The target is a DUF4377 domain-containing protein from Dokdonia sinensis, and the sequence used here may be a single domain of it. Its binding site combines a short helix with neighbouring strands and loops, a surface of mixed hydrophobic and charged side chains. The binder is a 73-residue minibinder that meets this site with two helices and the loop between them.

Target sequence: MSFKIKYLLSSLMLIWCFSCVPDLTCKDFKTGEFYIPSLEPNVEQYIVYRELGSQTEWKNKANNGNAIYENISWIDECSYNLTFDTTRMKLNETQQIINNAGGIVVENKSINGNCMLYVARMTVKDNKDIIQEGTICKKK

Starting binder sequence: EEDLRELIEIILRALQRDADGDYRRYGPFLVQLAEYLIEEIIESGDASSSSEKRLVNRLLKKIEKIKESLKSS

Folding the sequences together gives this model.
Amino acid sequence: MSFKIKYLLSSLMLIWCFSCVPDLTCKDFKTGEFYIPSLEPNVEQYIVYRELGSQTEWKNKANNGNAIYENISWIDECSYNLTFDTTRMKLNETQQIINNAGGIVVENKSINGNCMLYVARMTVKDNKDIIQEGTICKKK
Amino acid sequence: EEDLRELIEIILRALQRDADGDYRRYGPFLVQLAEYLIEEIIESGDASSSSEKRLVNRLLKKIEKIKESLKSS
Repeated sequence: MSFKIKYLLSSLMLIWCFSCVPDLTCKDFKTGEFYIPSLEPNVEQYIVYRELGSQTEWKNKANNGNAIYENISWIDECSYNLTFDTTRMKLNETQQIINNAGGIVVENKSINGNCMLYVARMTVKDNKDIIQEGTICKKK
Repeated sequence: EEDLRELIEIILRALQRDADGDYRRYGPFLVQLAEYLIEEIIESGDASSSSEKRLVNRLLKKIEKIKESLKSS
């Protein structure tokens, strides 16, 4: 019966189309739970819980007692500035240097699936930036 | 020039004190900052004096030691 084969082929097309889930957008990175994967063996990952104006991050494992608290200031839809939150933690000298420089600006470079490739910059002088690249992925 | 040296020394001291890895995510920013400031000393200063050459060499050796420490965990 050609009807059953026709519906089978249509079902296969639907399954195939379901596999073509579009990439996330910058909006999806505004809040939620994320991880910063390690590209090297034995190098730690970071777990990030993010809210609109703040985030908390841990090395390796959430709620391990060594939280880093940050303020988030959104520059545009896809870019934000991070500073360490002095109301929730004592800053060590390294954290203080970063805050005194104005924090770290994170900019979207591309999004593939649930992961954002970003550029992070710390401004030293007017037109001088220190740049690192990284990846942050949304859980689920 | 002396202000740049002091800033570099503050950065290097901070990185050495925080060897426990709170800053492995952010430590590379400060290493690059220190390296950049050393290049400013080389380019802007009269690096012909032996004392300035010794200073630059000492700072570069400290940076390499810190970079190895940042890789270790």

All structures and effects described here come from comparing computed models, and none is measured. Each mutant is made from the best design so far, initially the starting binder, and every mutation is in the binder.

## Mutant L30Y

According to the prediction, L30Y binds the target far worse than the starting design. L30, in the binder's second helix, rests against T94 and I97 of the target's helix. With tyrosine there, no reliable complex emerges. A rigid, bulky ring may fit poorly where the two helices meet.

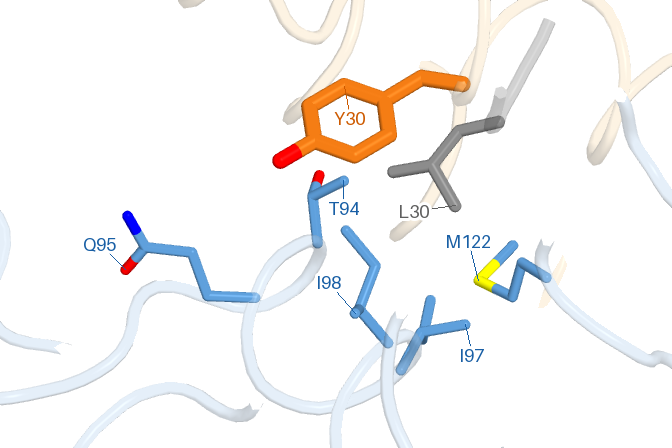
L30Y is shown near target T94, I97 and I98, with the old side chain gray, the new one orange and target residues blue, as in all close-ups. These views use one predicted model apiece and draw its polar contacts as dashes; some don't hold up in repeat predictions, and the text doesn't count them.

## Mutant R17Y + R25K

Per the model, R17Y + R25K probably impairs recognition of the target. R17, in the first helix, forms a salt bridge with target E93, while R25, in the loop, lies against target Y46 and pairs with E57. The mutant's placement is uncertain. Tyrosine gives up a charge that lysine keeps, making R17Y the likelier cause, though neither mutation is tested alone.

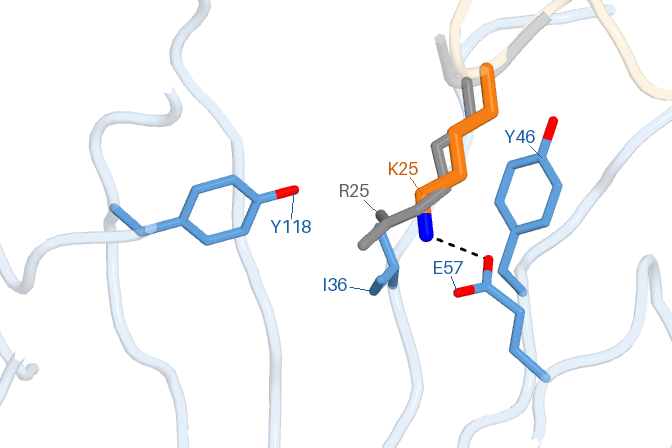
R25K is shown with target I36, Y46 and E57.

## Mutant R17K + F29S

As a variant of the starting design, R17K + F29S is predicted to be a much weaker binder, and it finds no dependable pose. Lysine could in principle keep R17's pairing with target E93. Serine, however, can hardly replace F29, which spreads from the second helix across target I104, A120, R121, M122, I130 and Q132. Leaving this largely hydrophobic patch uncovered is the more plausible cost.

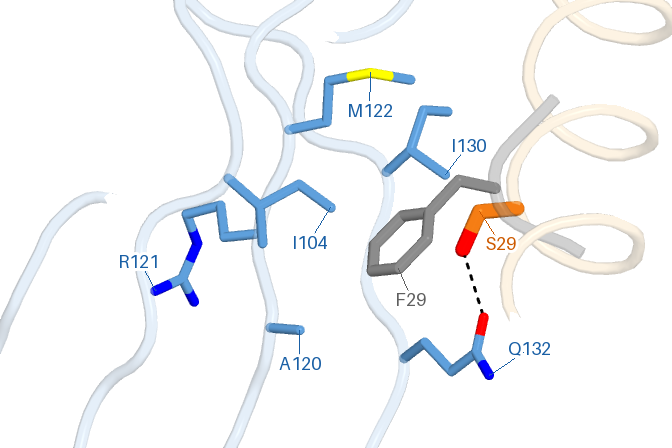
F29S is shown with target I104, M122, I130 and Q132.

## Mutant L15V + L30N

For L15V + L30N, we'd expect weaker binding than the starting design's. L15, in the first helix, only grazes target T94, whereas L30 sits against both T94 and I97. The model cannot place the mutant with confidence. Asparagine may offer too little nonpolar surface to the target's helix, although valine could also disturb the binder's own packing.

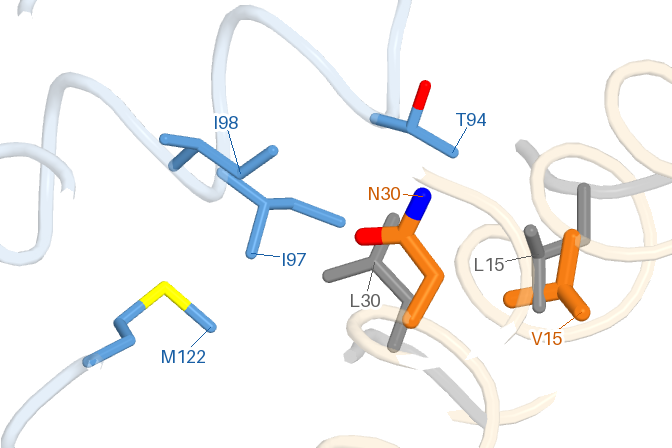
L30N and L15V are shown with target T94, I97 and I98.

## Mutant Y23D

According to the prediction, Y23D binds better than the starting design. The loop tyrosine leans on target T94 and Q95 and hydrogen-bonds to Q95; aspartate instead hydrogen-bonds to Y46 on a target strand. Binder Y26 now reaches T94 and F29 reaches I131, while Y26 loses its bond to target E70 and L30 its contact with I97. A small hydrogen-bond acceptor seems to seat the loop better. Y23D is carried forward.

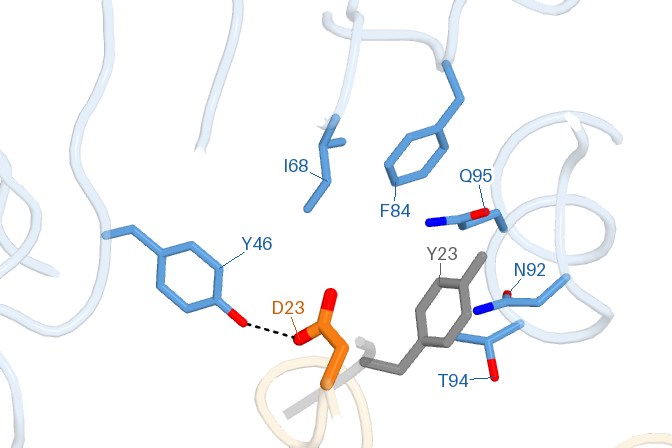
Y23D is shown with target Y46, T94 and Q95.

## Mutant D18K + F29L + Q32I

Per the model, D18K + F29L + Q32I probably leaves recognition about as it is. K18, in the first helix, drops the aspartate's hydrogen bond to target T94. I32, in the second, still touches target I130 but cannot make glutamine's bond to the I131 backbone. L29 keeps most of the phenylalanine's partners and adds a backbone hydrogen bond to target Q132. The binder shifts, and gains appear to offset losses, so position 29 need not be aromatic. The mutations are not kept.

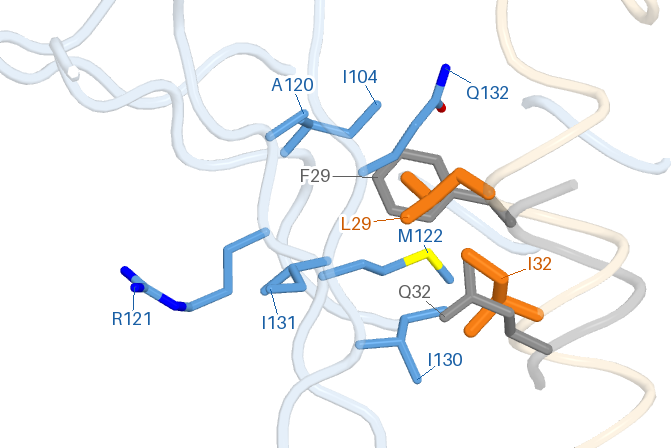
F29L and Q32I are shown with target M122, I130, I131 and Q132.

## Mutant Y26M + F29L

As a variant of the best design so far, Y26M + F29L is predicted to be a weaker binder. Y26 in the loop touches target F84, T94, I98 and I104, but methionine retains only I104. L29 covers target M122, I130 and Q132, less than phenylalanine does. Since F29L is tolerated in the previous mutant, losing the broad tyrosine ring is the likelier cause.

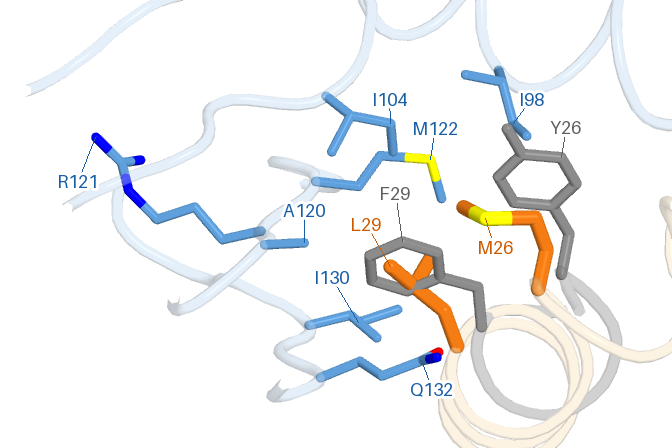
F29L and Y26M are shown with target I98, I104, M122 and I130.

## Mutant R25Q

For R25Q, we'd expect binding to be weaker than that of the best design so far. Glutamine still lies against target Y46, but the salt bridge to E57 becomes a neutral hydrogen bond. Nearby contacts rearrange without making up the difference. This single mutation suggests that a positive charge matters opposite the target's glutamate.

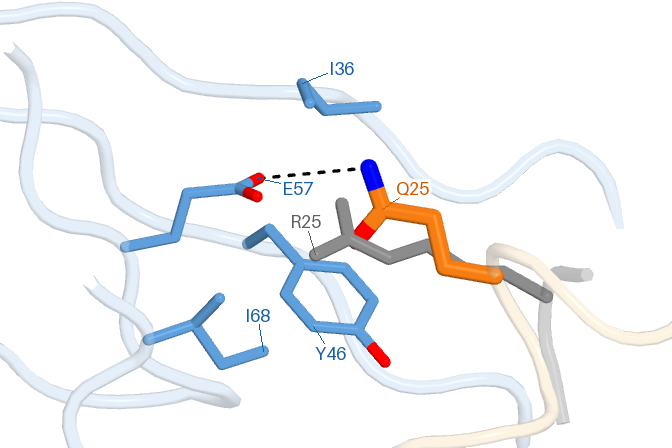
R25Q is shown with target Y46 and E57.

## Mutant D23V

According to the prediction, D23V binds worse than the best design so far. Valine cannot accept the hydrogen bond from target Y46 and finds no lasting partner, and binder Y26 trades its contact with target T94 for a bond to E70. Small size alone thus seems insufficient at position 23, where aspartate's polar group probably contributes.

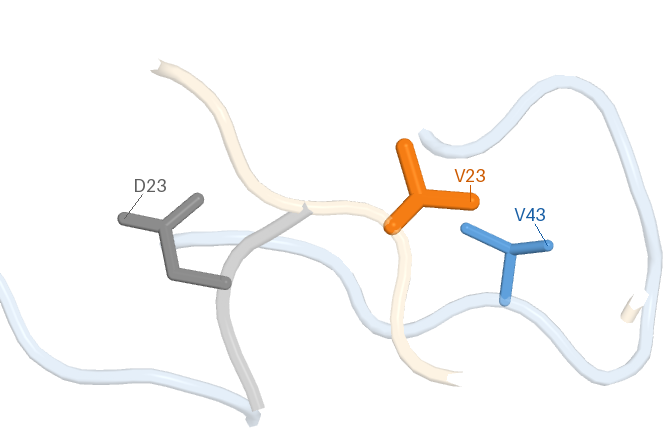
D23V is shown near target V43, with the old binder laid onto the new pose.

## Mutant R25K + L30K + L33Y

Per the model, R25K + L30K + L33Y probably leaves recognition intact. K25 preserves the salt bridge to target E57 and the contact with Y46, adding I36. K30 lies against target T94 and I97, presumably using its long hydrocarbon stem. In the second helix, Y33 touches target I97, M122 and V124, where leucine touches V124 and I130. The pose moves, and binder D23 pairs with target K59. With no net gain, the set is not kept.

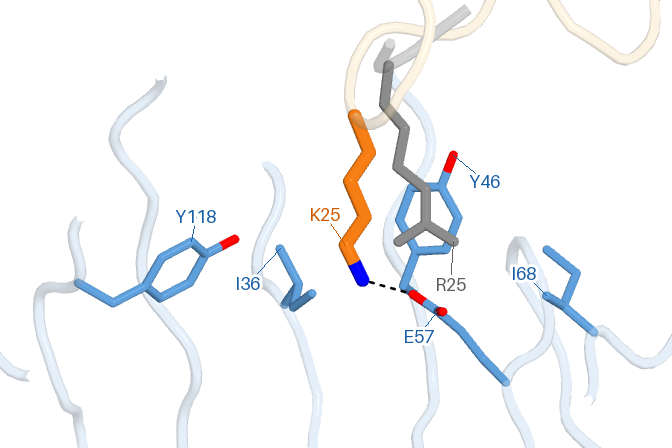
R25K is shown with target I36, Y46 and E57.

## Mutant I11P + L30E

As a variant of the best design so far, I11P + L30E is predicted to be a far weaker binder, with no well-defined complex. Binder I11 touches target I97 and L30 touches T94. Proline tends to break a helix, and glutamate brings a negative charge, on a shorter stem than lysine's, to a largely nonpolar contact. Either could be responsible.

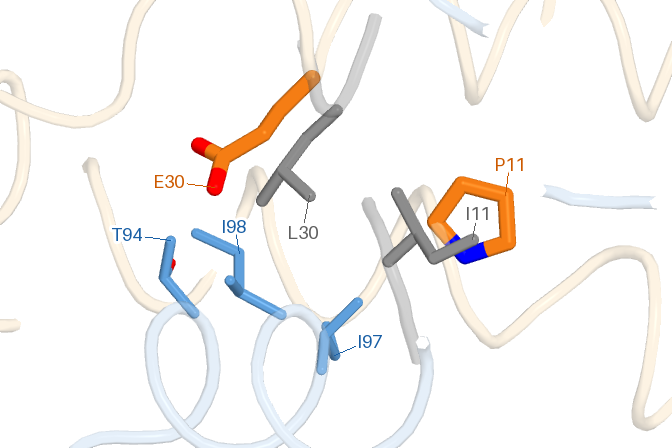
L30E and I11P are shown near target T94, I97 and I98, with the mutant laid onto the earlier design's pose.

## Mutant I10L + F29I

For I10L + F29I, we'd expect stronger binding than that of the best design so far. In the first helix, L10 keeps isoleucine's contact with target I97 and extends to E93. I29 touches fewer residues than phenylalanine but holds target M122, I130 and Q132, and gains a backbone hydrogen bond to Q132. A compact side chain may let the main chain approach that strand. The credit cannot be divided, and both mutations are carried forward.

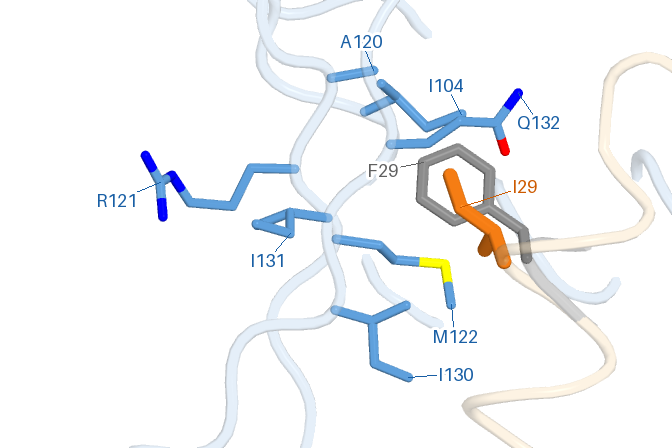
F29I is shown with target M122, I130 and Q132.

## Mutant D23P + Y26M + L30Y

According to the prediction, D23P + Y26M + L30Y binds far worse than the best design so far, and its pose is unresolved. The mutations remove the group that bonds to target Y46, the ring against F84, T94, I98 and I104, and the leucine against T94 and I97. L30Y is damaging by itself in the starting design, so this result says little about the other two.

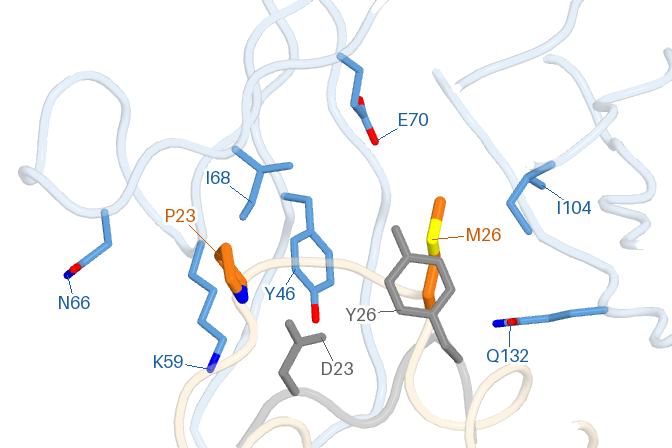
Y26M and D23P are shown with target Y46, E70 and I104.

## Mutant D22G + Q32F + L33I

Per the model, D22G + Q32F + L33I probably impairs recognition severely. G22 keeps the loop's backbone hydrogen bond to target K59, though glycine may loosen the loop. F32 touches target V124, D129 and I131, giving up glutamine's contact with I130 and bond to the I131 backbone. I33 retains only M122 of leucine's partners M122, V124 and I130. Losing both contacts with I130 may explain part of the decline.

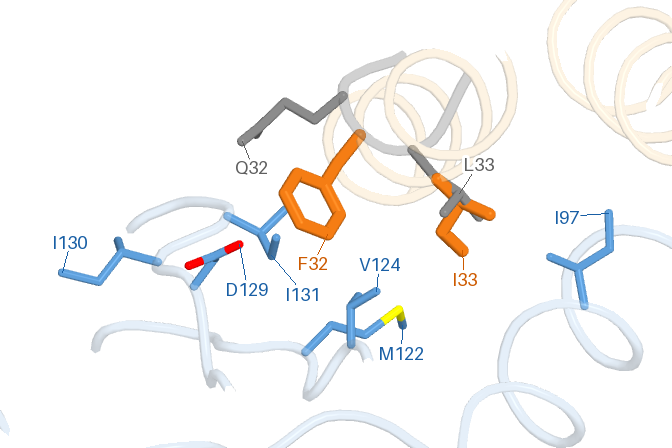
L33I and Q32F are shown with target M122, V124, I130 and I131.

## Mutant I11T + A19I + L30I

As a variant of the best design so far, I11T + A19I + L30I is predicted to be a stronger binder. Position 11 only brushes target I97 before and after, position 19 has no regular target partner, and I30 meets T94 and I97 as leucine does. Elsewhere, binder R13 settles against target E93 and L33 against I97, while hydrogen bonds from D18 to T94 and from I29 to Q132 disappear. These contacts do not clearly explain the gain. All three mutations are carried forward.

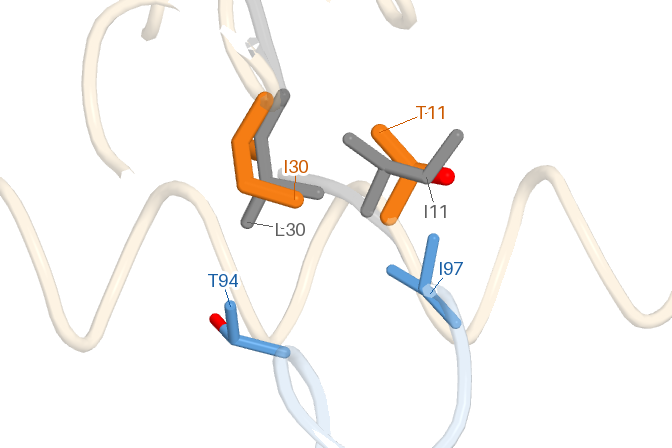
L30I and I11T are shown with target T94 and I97.

## Mutant R13K + G21E

For R13K + G21E, we'd expect binding on par with the best design so far. K13, in the first helix, still touches target E93 but loses arginine's salt bridge, and binder R17 no longer packs against E93. Loop position 21 stays clear of the target with either residue. The R13 salt bridge appears dispensable here, and the pair is not kept.

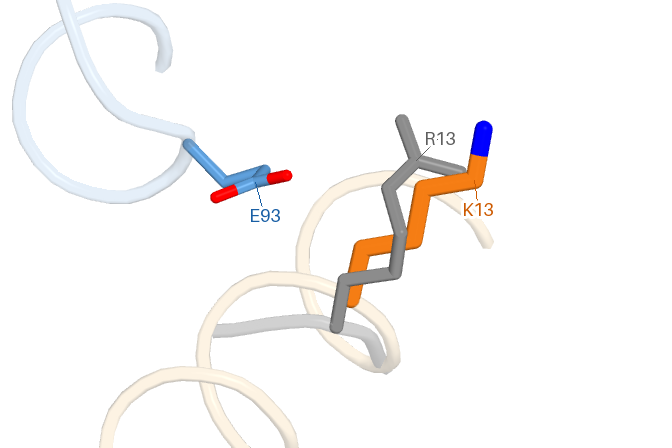
R13K is shown with target E93.

## Mutant L10E + R25P

According to the prediction, L10E + R25P binds much worse than the best design so far, and no convincing pose remains. L10 covers target E93, Q96 and I97, so glutamate would put like charges together. Proline removes R25's salt bridge to target E57 and may distort a backbone that hydrogen-bonds to Q132. Both are plausible causes.

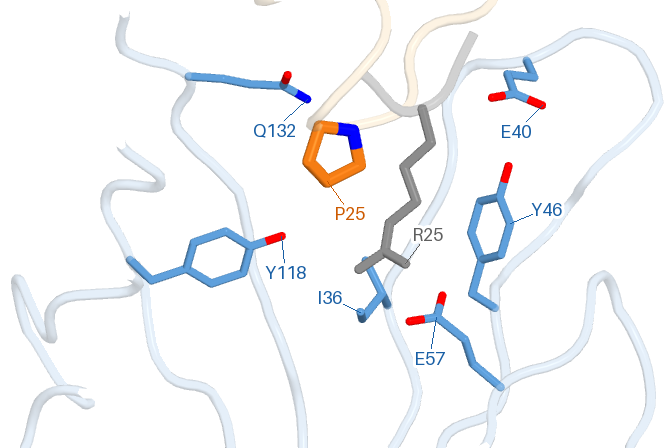
R25P is shown near target Y46, E57 and Q132, with the mutant laid onto the earlier design's pose.

## Mutant L10S + I30L + Q32L

Per the model, L10S + I30L + Q32L probably impairs recognition greatly. S10 replaces packing against target E93, Q96 and I97 with a hydrogen bond to E93. L30 touches T94 but not I97, and L32 keeps target I130 without the bond to I131. Binder L33 also leaves I97. Since leucine at 30 and isoleucine at 32 are tolerated earlier, L10S and the uncovering of I97 are the main suspects.

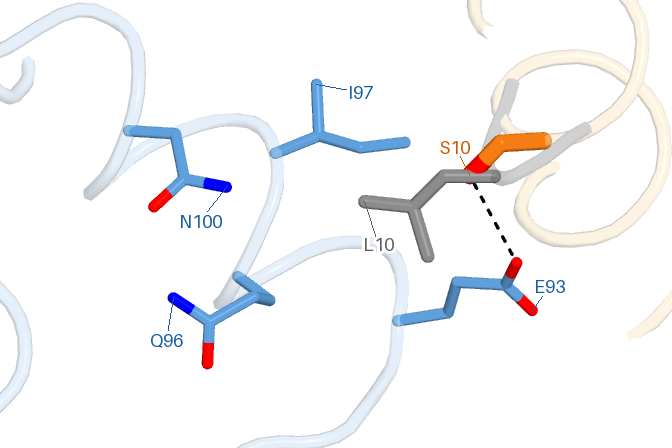
L10S is shown with target E93, Q96 and I97.

## Mutant L33A

As a variant of the best design so far, L33A is predicted to be a far weaker binder. Leucine spans I97 on the target's helix and M122 and I130 on its strands, whereas alanine only skims M122, V124 and I130. Binder Q32 also loses its bond to the target's I131 backbone. This single mutation suggests that the space between helix and strands needs a large side chain.

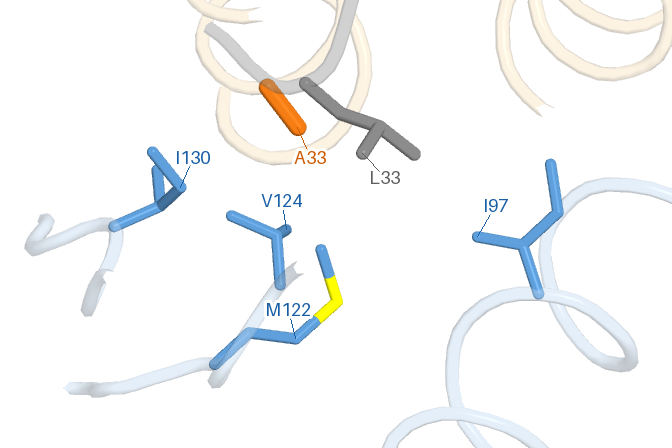
L33A is shown with target I97, M122, V124 and I130.

## The best design and what the target wants

The best design overall carries I10L + I11T + A19I + Y23D + F29I + L30I. Its modelled interface is confident, and it is predicted to bind far better than the starting design.

Final binder sequence: EEDLRELIELTLRALQRDIDGDDRRYGPIIVQLAEYLIEEIIESGDASSSSEKRLVNRLLKKIEKIKESLKSS

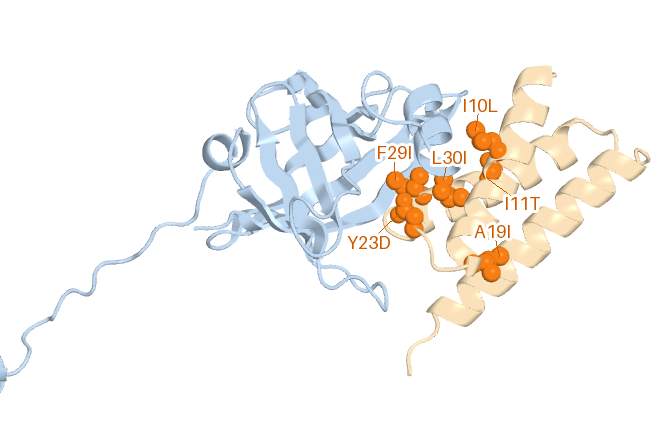
The whole final complex is shown with the target pale blue, the binder pale orange and the side chains that differ from the start as orange spheres.

The predictions favor hydrophobic cover over the target's I97, M122 and I130, supplied by binder positions 10, 29, 30 and 33. Leucine suits 10 and 33, and isoleucine suits 29 and 30, though both isoleucines arrive with other mutations. Lysine at 30 and tyrosine at 33 are tolerated together in a shifted pose.

In the binder's loop, the predictions favor aspartate at 23, a positive charge at 25 facing target E57, and tyrosine at 26 against T94 and I98. At the edges, the best design keeps R13 and R17 beside target E93, and Q32 bonded to the I131 backbone, although the R13 and Q32 bonds can be lost in some combinations at no net predicted cost.

The clearest changes to avoid, each predicted to weaken binding alone, are alanine at 33, tyrosine at 30, glutamine at 25 and valine at 23. Combined mutants also argue against serine at 10 or 29, glutamate at 10 or 30, asparagine at 30, and proline at 11, 23 or 25.